# Side-chain changes in a nanobody against a lipocalin-like protein

The target is a lipocalin-like domain-containing protein from Planctomycetota.

Target sequence: MAKTKSKPPSPFAGRWRITSMSAWDQDFVDEEEEGYFEFDGEGSGEFHFGYVHGSMDCRPGTREGKPALECTWDGNDEMDPAQGRGWAVASGDELHGMIVFHSGDESEFRATRKGR

Starting nanobody, numbered sequentially: QVQLQESGGGLVQAGGSLRLSCAASGRPVSHYGMGWYRQAPGKEREFVATINGKGSTAYADSVKGRFTISRDNAKNTVYLQMNSLKPEDTAVYYCAARRLWRSPLVLDPSEVNYWGQGTQVTVSS

Predicted structure:
């Protein structure tokens, strides 16, 4: 629903459908639901891929000469606590970045914007 | 949750072969780092073999070249083919599942999230 906005929205705001992760296959990413990152445009976000749910605390930054988010996250993998960091760069309808598990692996990801 | 059930253990003479199976239910085996561990009487549980979600494998030095881990996603089953068995391979063998994001370099049993019940392998001389 279109509404009057007093300022332009963040290039990150909205939901982003994960289309690939370098460390894990798409069937895993989408096991419980379509994998996604979602940002409110005010420094908060969330994600779900595989069995992992995370809440994100994101700070603005710059990568590749473009606006970026530098994030920490906290969440769960089923009943196990999980946490880490990550970053994201948006270019139009494409998002790419990295998600890193504390004391674990990391993965690149790519995602595409789901409707605005 | 994933549930794991091993089978295929038994008594075999040295130099023989056995194939262990680990049938999984509840979740796909490809969504975990799957592995085999073993525990001989009076010893700590030790790593044997692992296969990750993308099919990369690693082995304990003591079994390299003799044991092969594999996965059949359609049957949701992981296997351990054990050839050239030695009396030192006598142990209870456990199927294990760990989070995919846990590094294979962290092979300590305390990092395993789900265990099977175990199957006995006895190698006689």
């Amino acid at each position: 629903m279109a509404k009057t906005k007093s300022k332009p929205p963040s290039p990150f705001a909205g939901r982003w459908r994960i289309t690939s992760m370098s460390a894990w296959d798409q069937d895993f990413v989408d096991e419980e639901e379509e994998g996604y990152f979602e940002f409110d445009g005010e420094g908060s976000g969330e994600f779900h891929f595989g069995y992992v749910h995370g809440s994100m605390d994101c700070r603005p930054g710059t990568r590749e000469g473009k606006p970026a988010l530098e994030c920490t996250w906290d969440g769960n993998d089923e009943m196990d606590p999980a946490q880490g960091r990550g970053w994201a760069v948006a270019s139009g309808d494409e998002l790419h970045g990295m998600i890193v598990f504390h004391s674990g692996d990391e993965s690149e990801f790519r995602a595409t914007r789901k409707g605005r | 949750q994933v549930q794991l059930q091993e089978s295929g253990g038994g008594l075999v003479q040295a130099g023989g072969s056995l194939r262990l199976s680990c049938a999984a239910s509840g979740r796909p085996v490809s969504h975990y780092g799957m592995g085999w561990y073993r525990q001989a009487p009076g010893k700590e549980r030790e790593f044997v073999a692992t296969i990750n979600g993308k099919g990369s494998t690693a082995y304990a030095d003591s079994v390299k070249g003799r044991f092969t881990i594999s996965r059949d996603n359609a049957k949701n089953t992981v296997y351990l083919q054990m050839n050239s068995l030695k009396p030192e391979d006598t142990a209870v063998y456990y199927c294990a599942a760990r989070r995919l994001w846990r590094s294979p370099l962290v092979l300590d049993p305390s990092e395993v999230n789900y265990w099977g019940q175990g199957t006995q392998v006895t190698v006689s001389s």

Every structure described here, and every gain, loss or neutral effect, is a computational estimate rather than a measurement.

## Round 1

Changing proline 28 to serine in CDR1 and arginine 102 to glutamine in CDR3 brings a large predicted loss. The original residues only graze target Tyr51 and Asp105, respectively, yet the variant cannot be placed reliably. Such light contacts do not explain the loss, and neither change can be singled out.

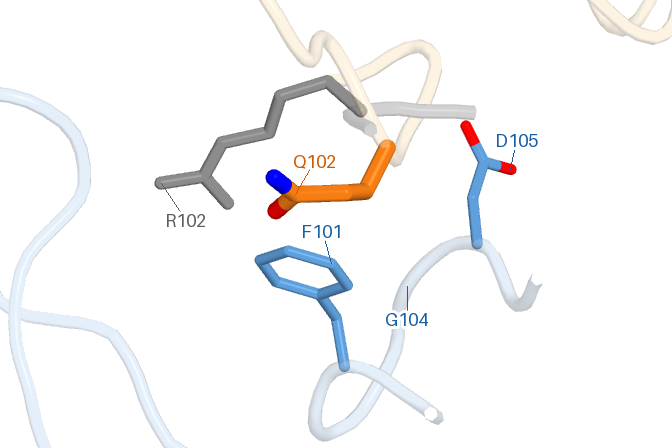
Arginine 102 (gray) to glutamine (orange), with target Phe101, Gly104 and Asp105 in blue. Throughout, dashed lines are the polar contacts of just the one model drawn; the description keeps to bonds found in a majority of the models.

## Round 2

Lysine 54 to isoleucine, in CDR2, leaves computed binding about level and is not kept. Lysine brushes target Ser22 and Ala23, and isoleucine only Ala23, so the position seems too peripheral for its charge to matter.

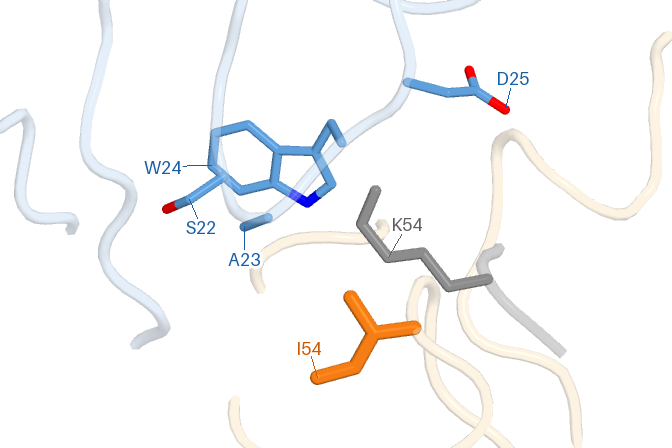
Lysine 54 to isoleucine, beside target Ser22, Ala23 and Trp24.

## Round 3

Serine 103 to tyrosine, in CDR3, is neutral in the calculation. Serine hardly reaches target Asp105, whereas tyrosine hydrogen-bonds to it and lies against both it and Gly104. The added contact brings no evident advantage, and serine stays.

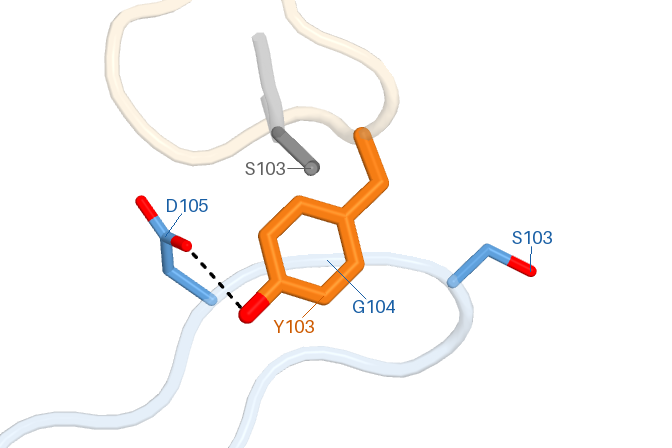
Serine 103 to tyrosine, with target Ser103, Gly104 and Asp105.

## Round 4

Tryptophan 101 to phenylalanine with serine 103 to arginine, both in CDR3, is strongly disfavored by the calculation. The tryptophan rests against target Trp24, Asp77, Ala82 and Phe101, hydrogen-bonds to Asp77 and pairs backbones with Asp105. The variant has no dependable pose. Losing the indole's hydrogen-bond donor may matter, but the arginine could also contribute.

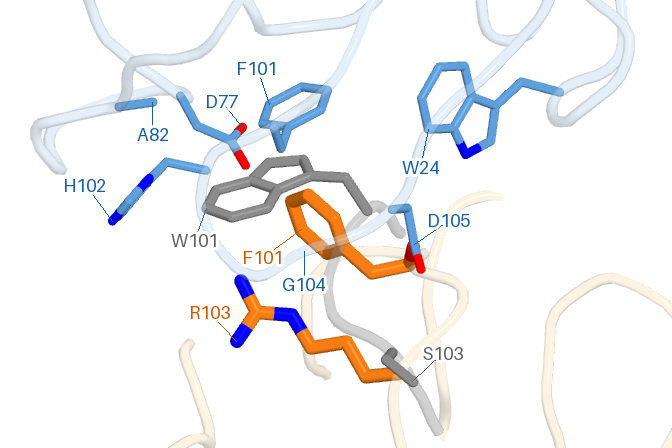
Tryptophan 101 to phenylalanine and serine 103 to arginine, near target Trp24, Asp77 and Asp105.

## Round 5

Tryptophan 101 to glycine underperforms in silico, with no well-defined placement. Glycine can still make backbone hydrogen bonds, but it offers no ring to the target's aromatic residues and probably loosens the loop.

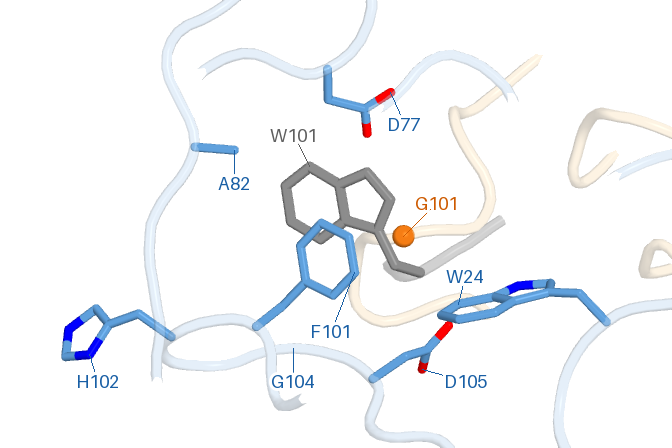
Tryptophan 101 to glycine, among target Trp24, Asp77, Ala82 and Phe101.

## Round 6

With arginine 27 to methionine, in CDR1, computed binding goes down sharply. Arginine leans on target Tyr51 and forms a salt bridge with Glu78. Methionine is long but uncharged, and the variant's position becomes uncertain, suggesting that the charge helps anchor this loop.

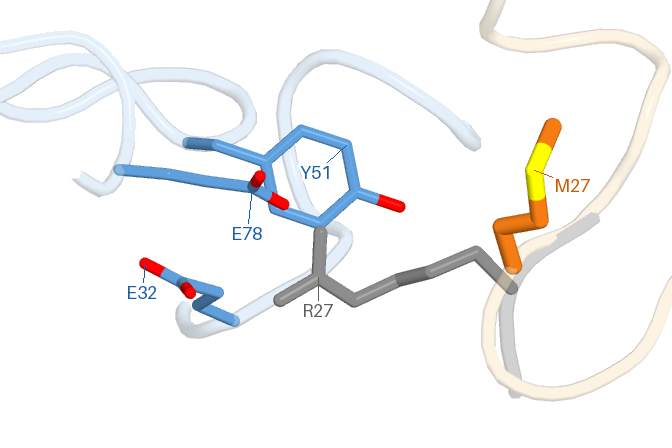
Arginine 27 to methionine, overlaid on the earlier pose, with target Glu32, Tyr51 and Glu78.

## Round 7

Tryptophan 101 to tyrosine is predicted to destabilize the complex, and no convincing pose emerges. Tyrosine is also aromatic and can donate a hydrogen bond, so the fit around target Asp77 seems to depend on the indole's particular shape.

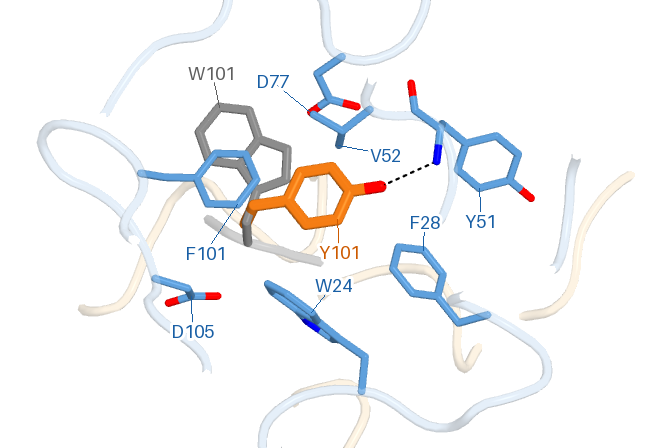
Tryptophan 101 to tyrosine, with target Trp24, Phe28, Asp77 and Phe101.

## Round 8

Asparagine 113 to arginine, in CDR3, makes little predicted difference and is set aside. A hydrogen bond to target Asp80 becomes a salt bridge with packing. Binder Arg27 and Arg102 also gain contacts. The cost of desolvating and ordering a long, charged side chain may cancel these additions.

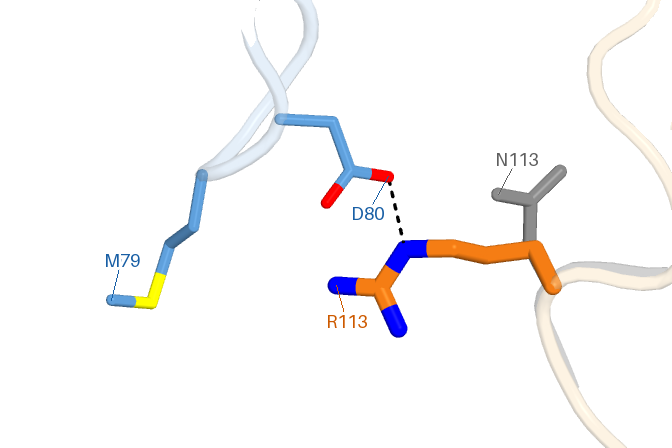
Asparagine 113 to arginine, beside target Met79 and Asp80.

## Round 9

Leucine 100 to arginine plus tryptophan 101 to tyrosine gives a predicted loss. The CDR3 leucine sits against target Trp24 and Phe28, while the variant's contacts cannot be assigned with confidence. Tyrosine alone is already disfavored, so the arginine's share is unclear.

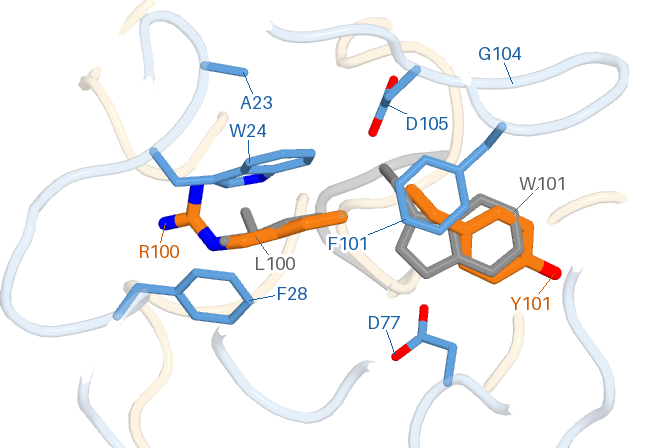
Leucine 100 to arginine and tryptophan 101 to tyrosine, near target Trp24, Phe28 and Asp77.

## Round 10

Arginine 99 to lysine, in CDR3, outperforms the starting nanobody in silico and gives the best design so far. Both residues form salt bridges with target Asp77, Glu78 and Asp80. Packing on Asp77 persists, while that on Glu78 shifts to Asp80, which loses its hydrogen bond with binder Asn113. Lysine's compact ammonium group may fit this acidic cluster better than a broad guanidinium.

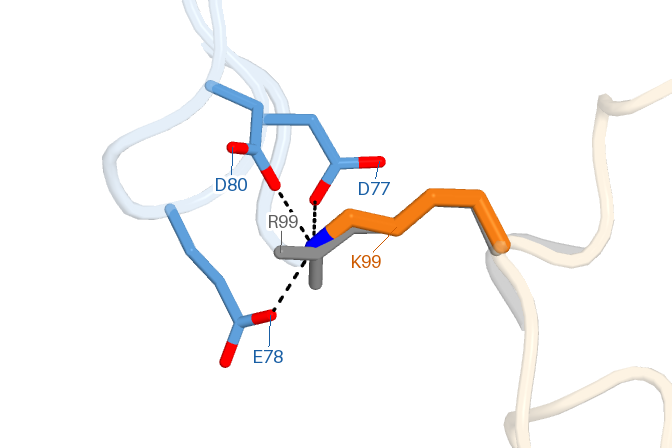
Arginine 99 to lysine, facing target Asp77, Glu78 and Asp80.

## Round 11

On the Lys99 design, arginine 27 to glycine with tryptophan 101 to valine sends computed binding far down. The changes remove the charge that meets target Glu78 and the ring that meets Trp24, Asp77 and Phe101, leaving no reliable pose. Both positions are sensitive on their own, so either could be responsible.

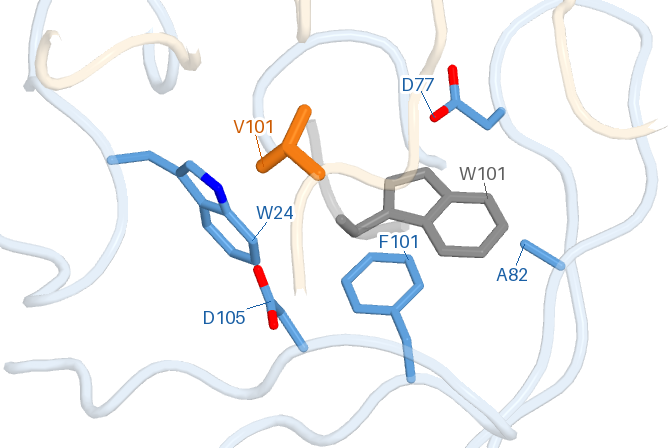
Tryptophan 101 to valine, overlaid on the earlier pose, with target Trp24, Asp77 and Phe101.

## Round 12

Serine 103 to histidine and aspartate 108 to glutamate, both in CDR3, yield a large predicted gain and join Lys99 in the best design so far. Where serine only skims the surface, histidine lies along target Ser103, Gly104 and Asp105, hydrogen-bonds to Asp105 and pairs backbones with target Ser103. Position 108 makes no lasting target contact before or after.

Elsewhere, binder Tyr32 settles against target Glu78 and binder Asn113 regains its bond to Asp80, while binder Leu100 and Trp101 leave target Phe28 and Trp24, respectively. The backbone pairing, absent with tyrosine in round 3, is a plausible source of the gain, though an indirect effect of Glu108 cannot be excluded.

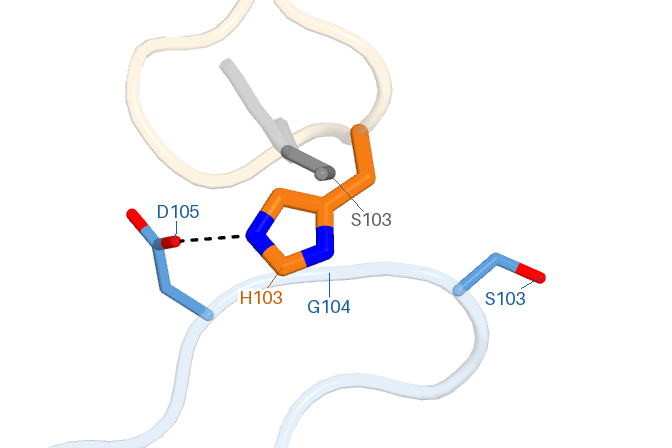
Serine 103 to histidine, with target Ser103, Gly104 and Asp105.

## Round 13

In this new background, tryptophan 101 to tyrosine is heavily disfavored by the calculation. Tyrosine keeps the hydrogen bonds to target Asp77 and Asp105 and reaches Trp24, Phe28 and Val52, but leaves Ala82. Despite new contacts elsewhere, binder Tyr32 lets go of target Glu78, and binder Lys99 loses its bond to the Asp77 backbone. Accommodating the ring apparently disturbs the hold on the acidic cluster.

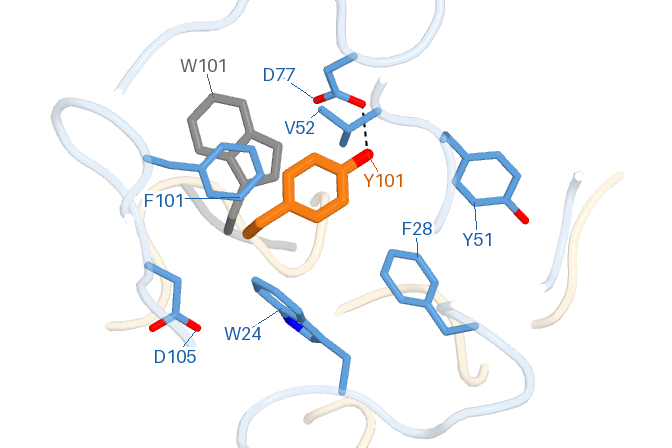
Tryptophan 101 to tyrosine, among target Trp24, Phe28, Val52 and Asp77.

## Round 14

A large predicted loss follows histidine 31 to arginine, in CDR1, with histidine 103 to phenylalanine. Binder His31 nestles against target Phe28, Glu31 and Tyr51, hydrogen-bonding to the last. Arginine may be too long there, and phenylalanine's side chain cannot hydrogen-bond to target Asp105. The variant's pose is uncertain, and the two effects cannot be separated.

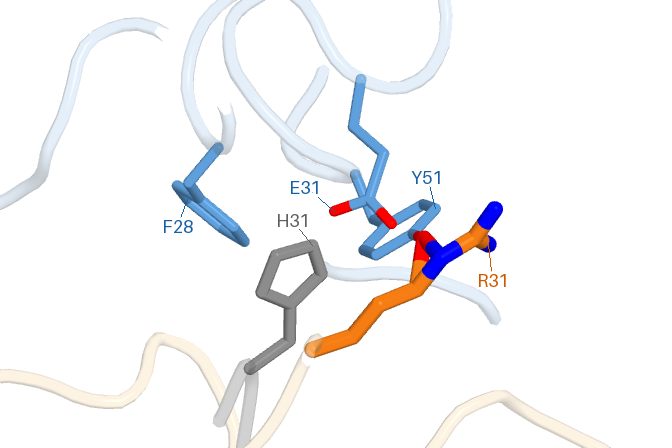
Histidine 31 to arginine, with target Phe28, Glu31 and Tyr51.

## Round 15

Histidine 103 to proline is predicted to destabilize the complex severely, and no clear binding mode remains. Proline lacks both the imidazole and a backbone NH, and it constrains the loop, probably preventing the close approach to target Ser103 through Asp105.

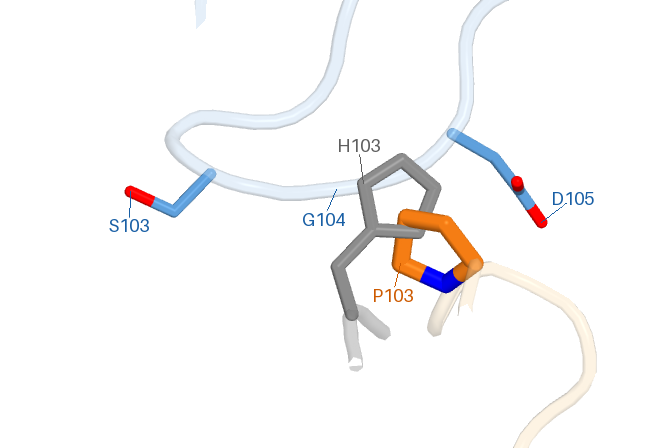
Histidine 103 to proline, beside target Ser103, Gly104 and Asp105.

## Round 16

Tryptophan 101 to phenylalanine underperforms by a wide margin in silico. The new ring touches target Trp24, Phe28, Phe49 and Val52, and backbone pairing with Asp105 survives, but the Ala82 contact and Asp77 hydrogen bond disappear. Binder Lys99 also loses its Asp77 salt bridge, and binder Tyr32 its hold on Glu78. As with tyrosine, broader hydrophobic contact seems a poor trade for this polar network.

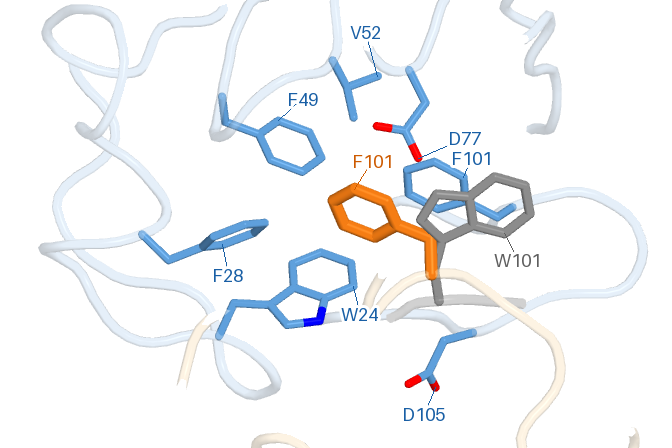
Tryptophan 101 to phenylalanine, among target Trp24, Phe28, Phe49, Val52 and Asp77.

## Round 17

With lysine 99 to asparagine and asparagine 113 to tyrosine, computed binding drops steeply. Asn99 scarcely reaches target Asp77 and Asp80, although Tyr113 hydrogen-bonds to both and binder Arg102 forms a salt bridge with Asp80. Removing lysine's charge from the cluster is the likelier cause, but neither change is tested alone.

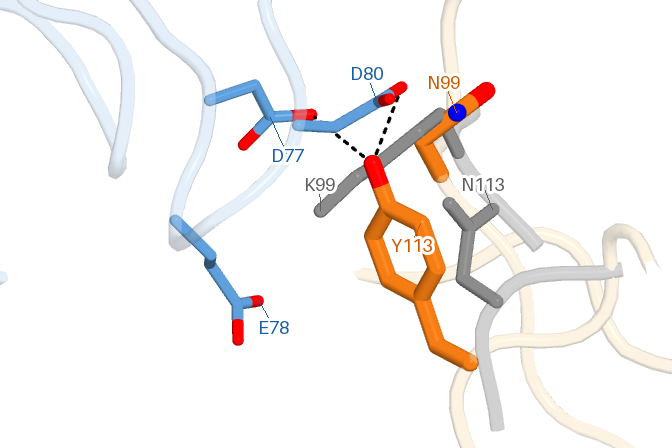
Lysine 99 to asparagine and asparagine 113 to tyrosine, facing target Asp77, Glu78 and Asp80.

## Round 18

Arginine 102 to serine is disfavored by the calculation. Arginine only brushes target Ser103 and Gly104, and serine only Asp105. However, binder His103 loses its backbone pairing, and binder Trp101 and Tyr32 lose their packing on target Ala82 and Glu78, respectively. Arginine may therefore act indirectly, by shaping CDR3.

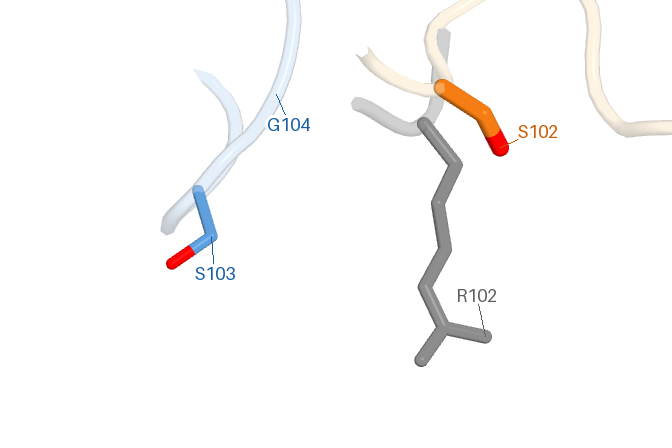
Arginine 102 to serine, near target Ser103 and Gly104.

## What the predictions favor

The best design overall comes from round 12 and carries Lys99, His103 and Glu108. It far outperforms the start in silico, although its modelled interface is only moderately confident.

Final sequence: QVQLQESGGGLVQAGGSLRLSCAASGRPVSHYGMGWYRQAPGKEREFVATINGKGSTAYADSVKGRFTISRDNAKNTVYLQMNSLKPEDTAVYYCAARKLWRHPLVLEPSEVNYWGQGTQVTVSS

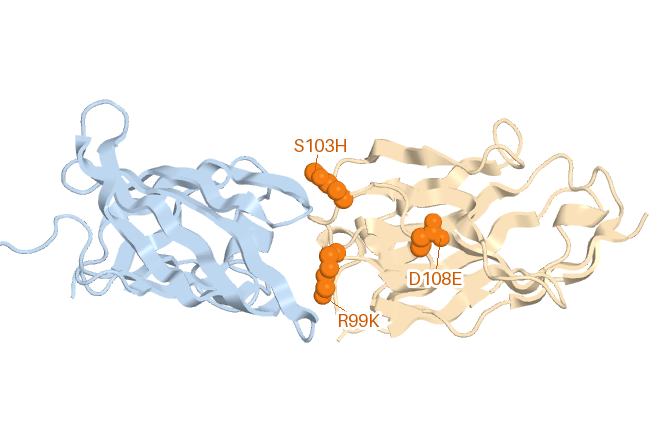
The final complex, with the target pale blue, the binder pale orange and side chains that differ from the start as orange spheres.

At the target's acidic cluster of Asp77, Glu78 and Asp80, the predictions favor positive charge from binder Lys99 and Arg27, supported by hydrogen bonds from Tyr32, Asn113 and Tyr114. They favor tryptophan at binder position 101 over every alternative tried, combining a bond to target Asp77 with packing on Ala82 and Phe101. Histidine, a compact polar ring, appears to suit position 31 against target Tyr51, and position 103 (introduced together with Glu108) along target Ser103 to Asp105.

The predictions argue against removing the charge at binder positions 27 or 99, shrinking Trp101, placing proline at 103, or treating the lightly engaged Arg102 as dispensable. Extra contacts alone do not promise a predicted gain, especially when they come at the expense of the polar network.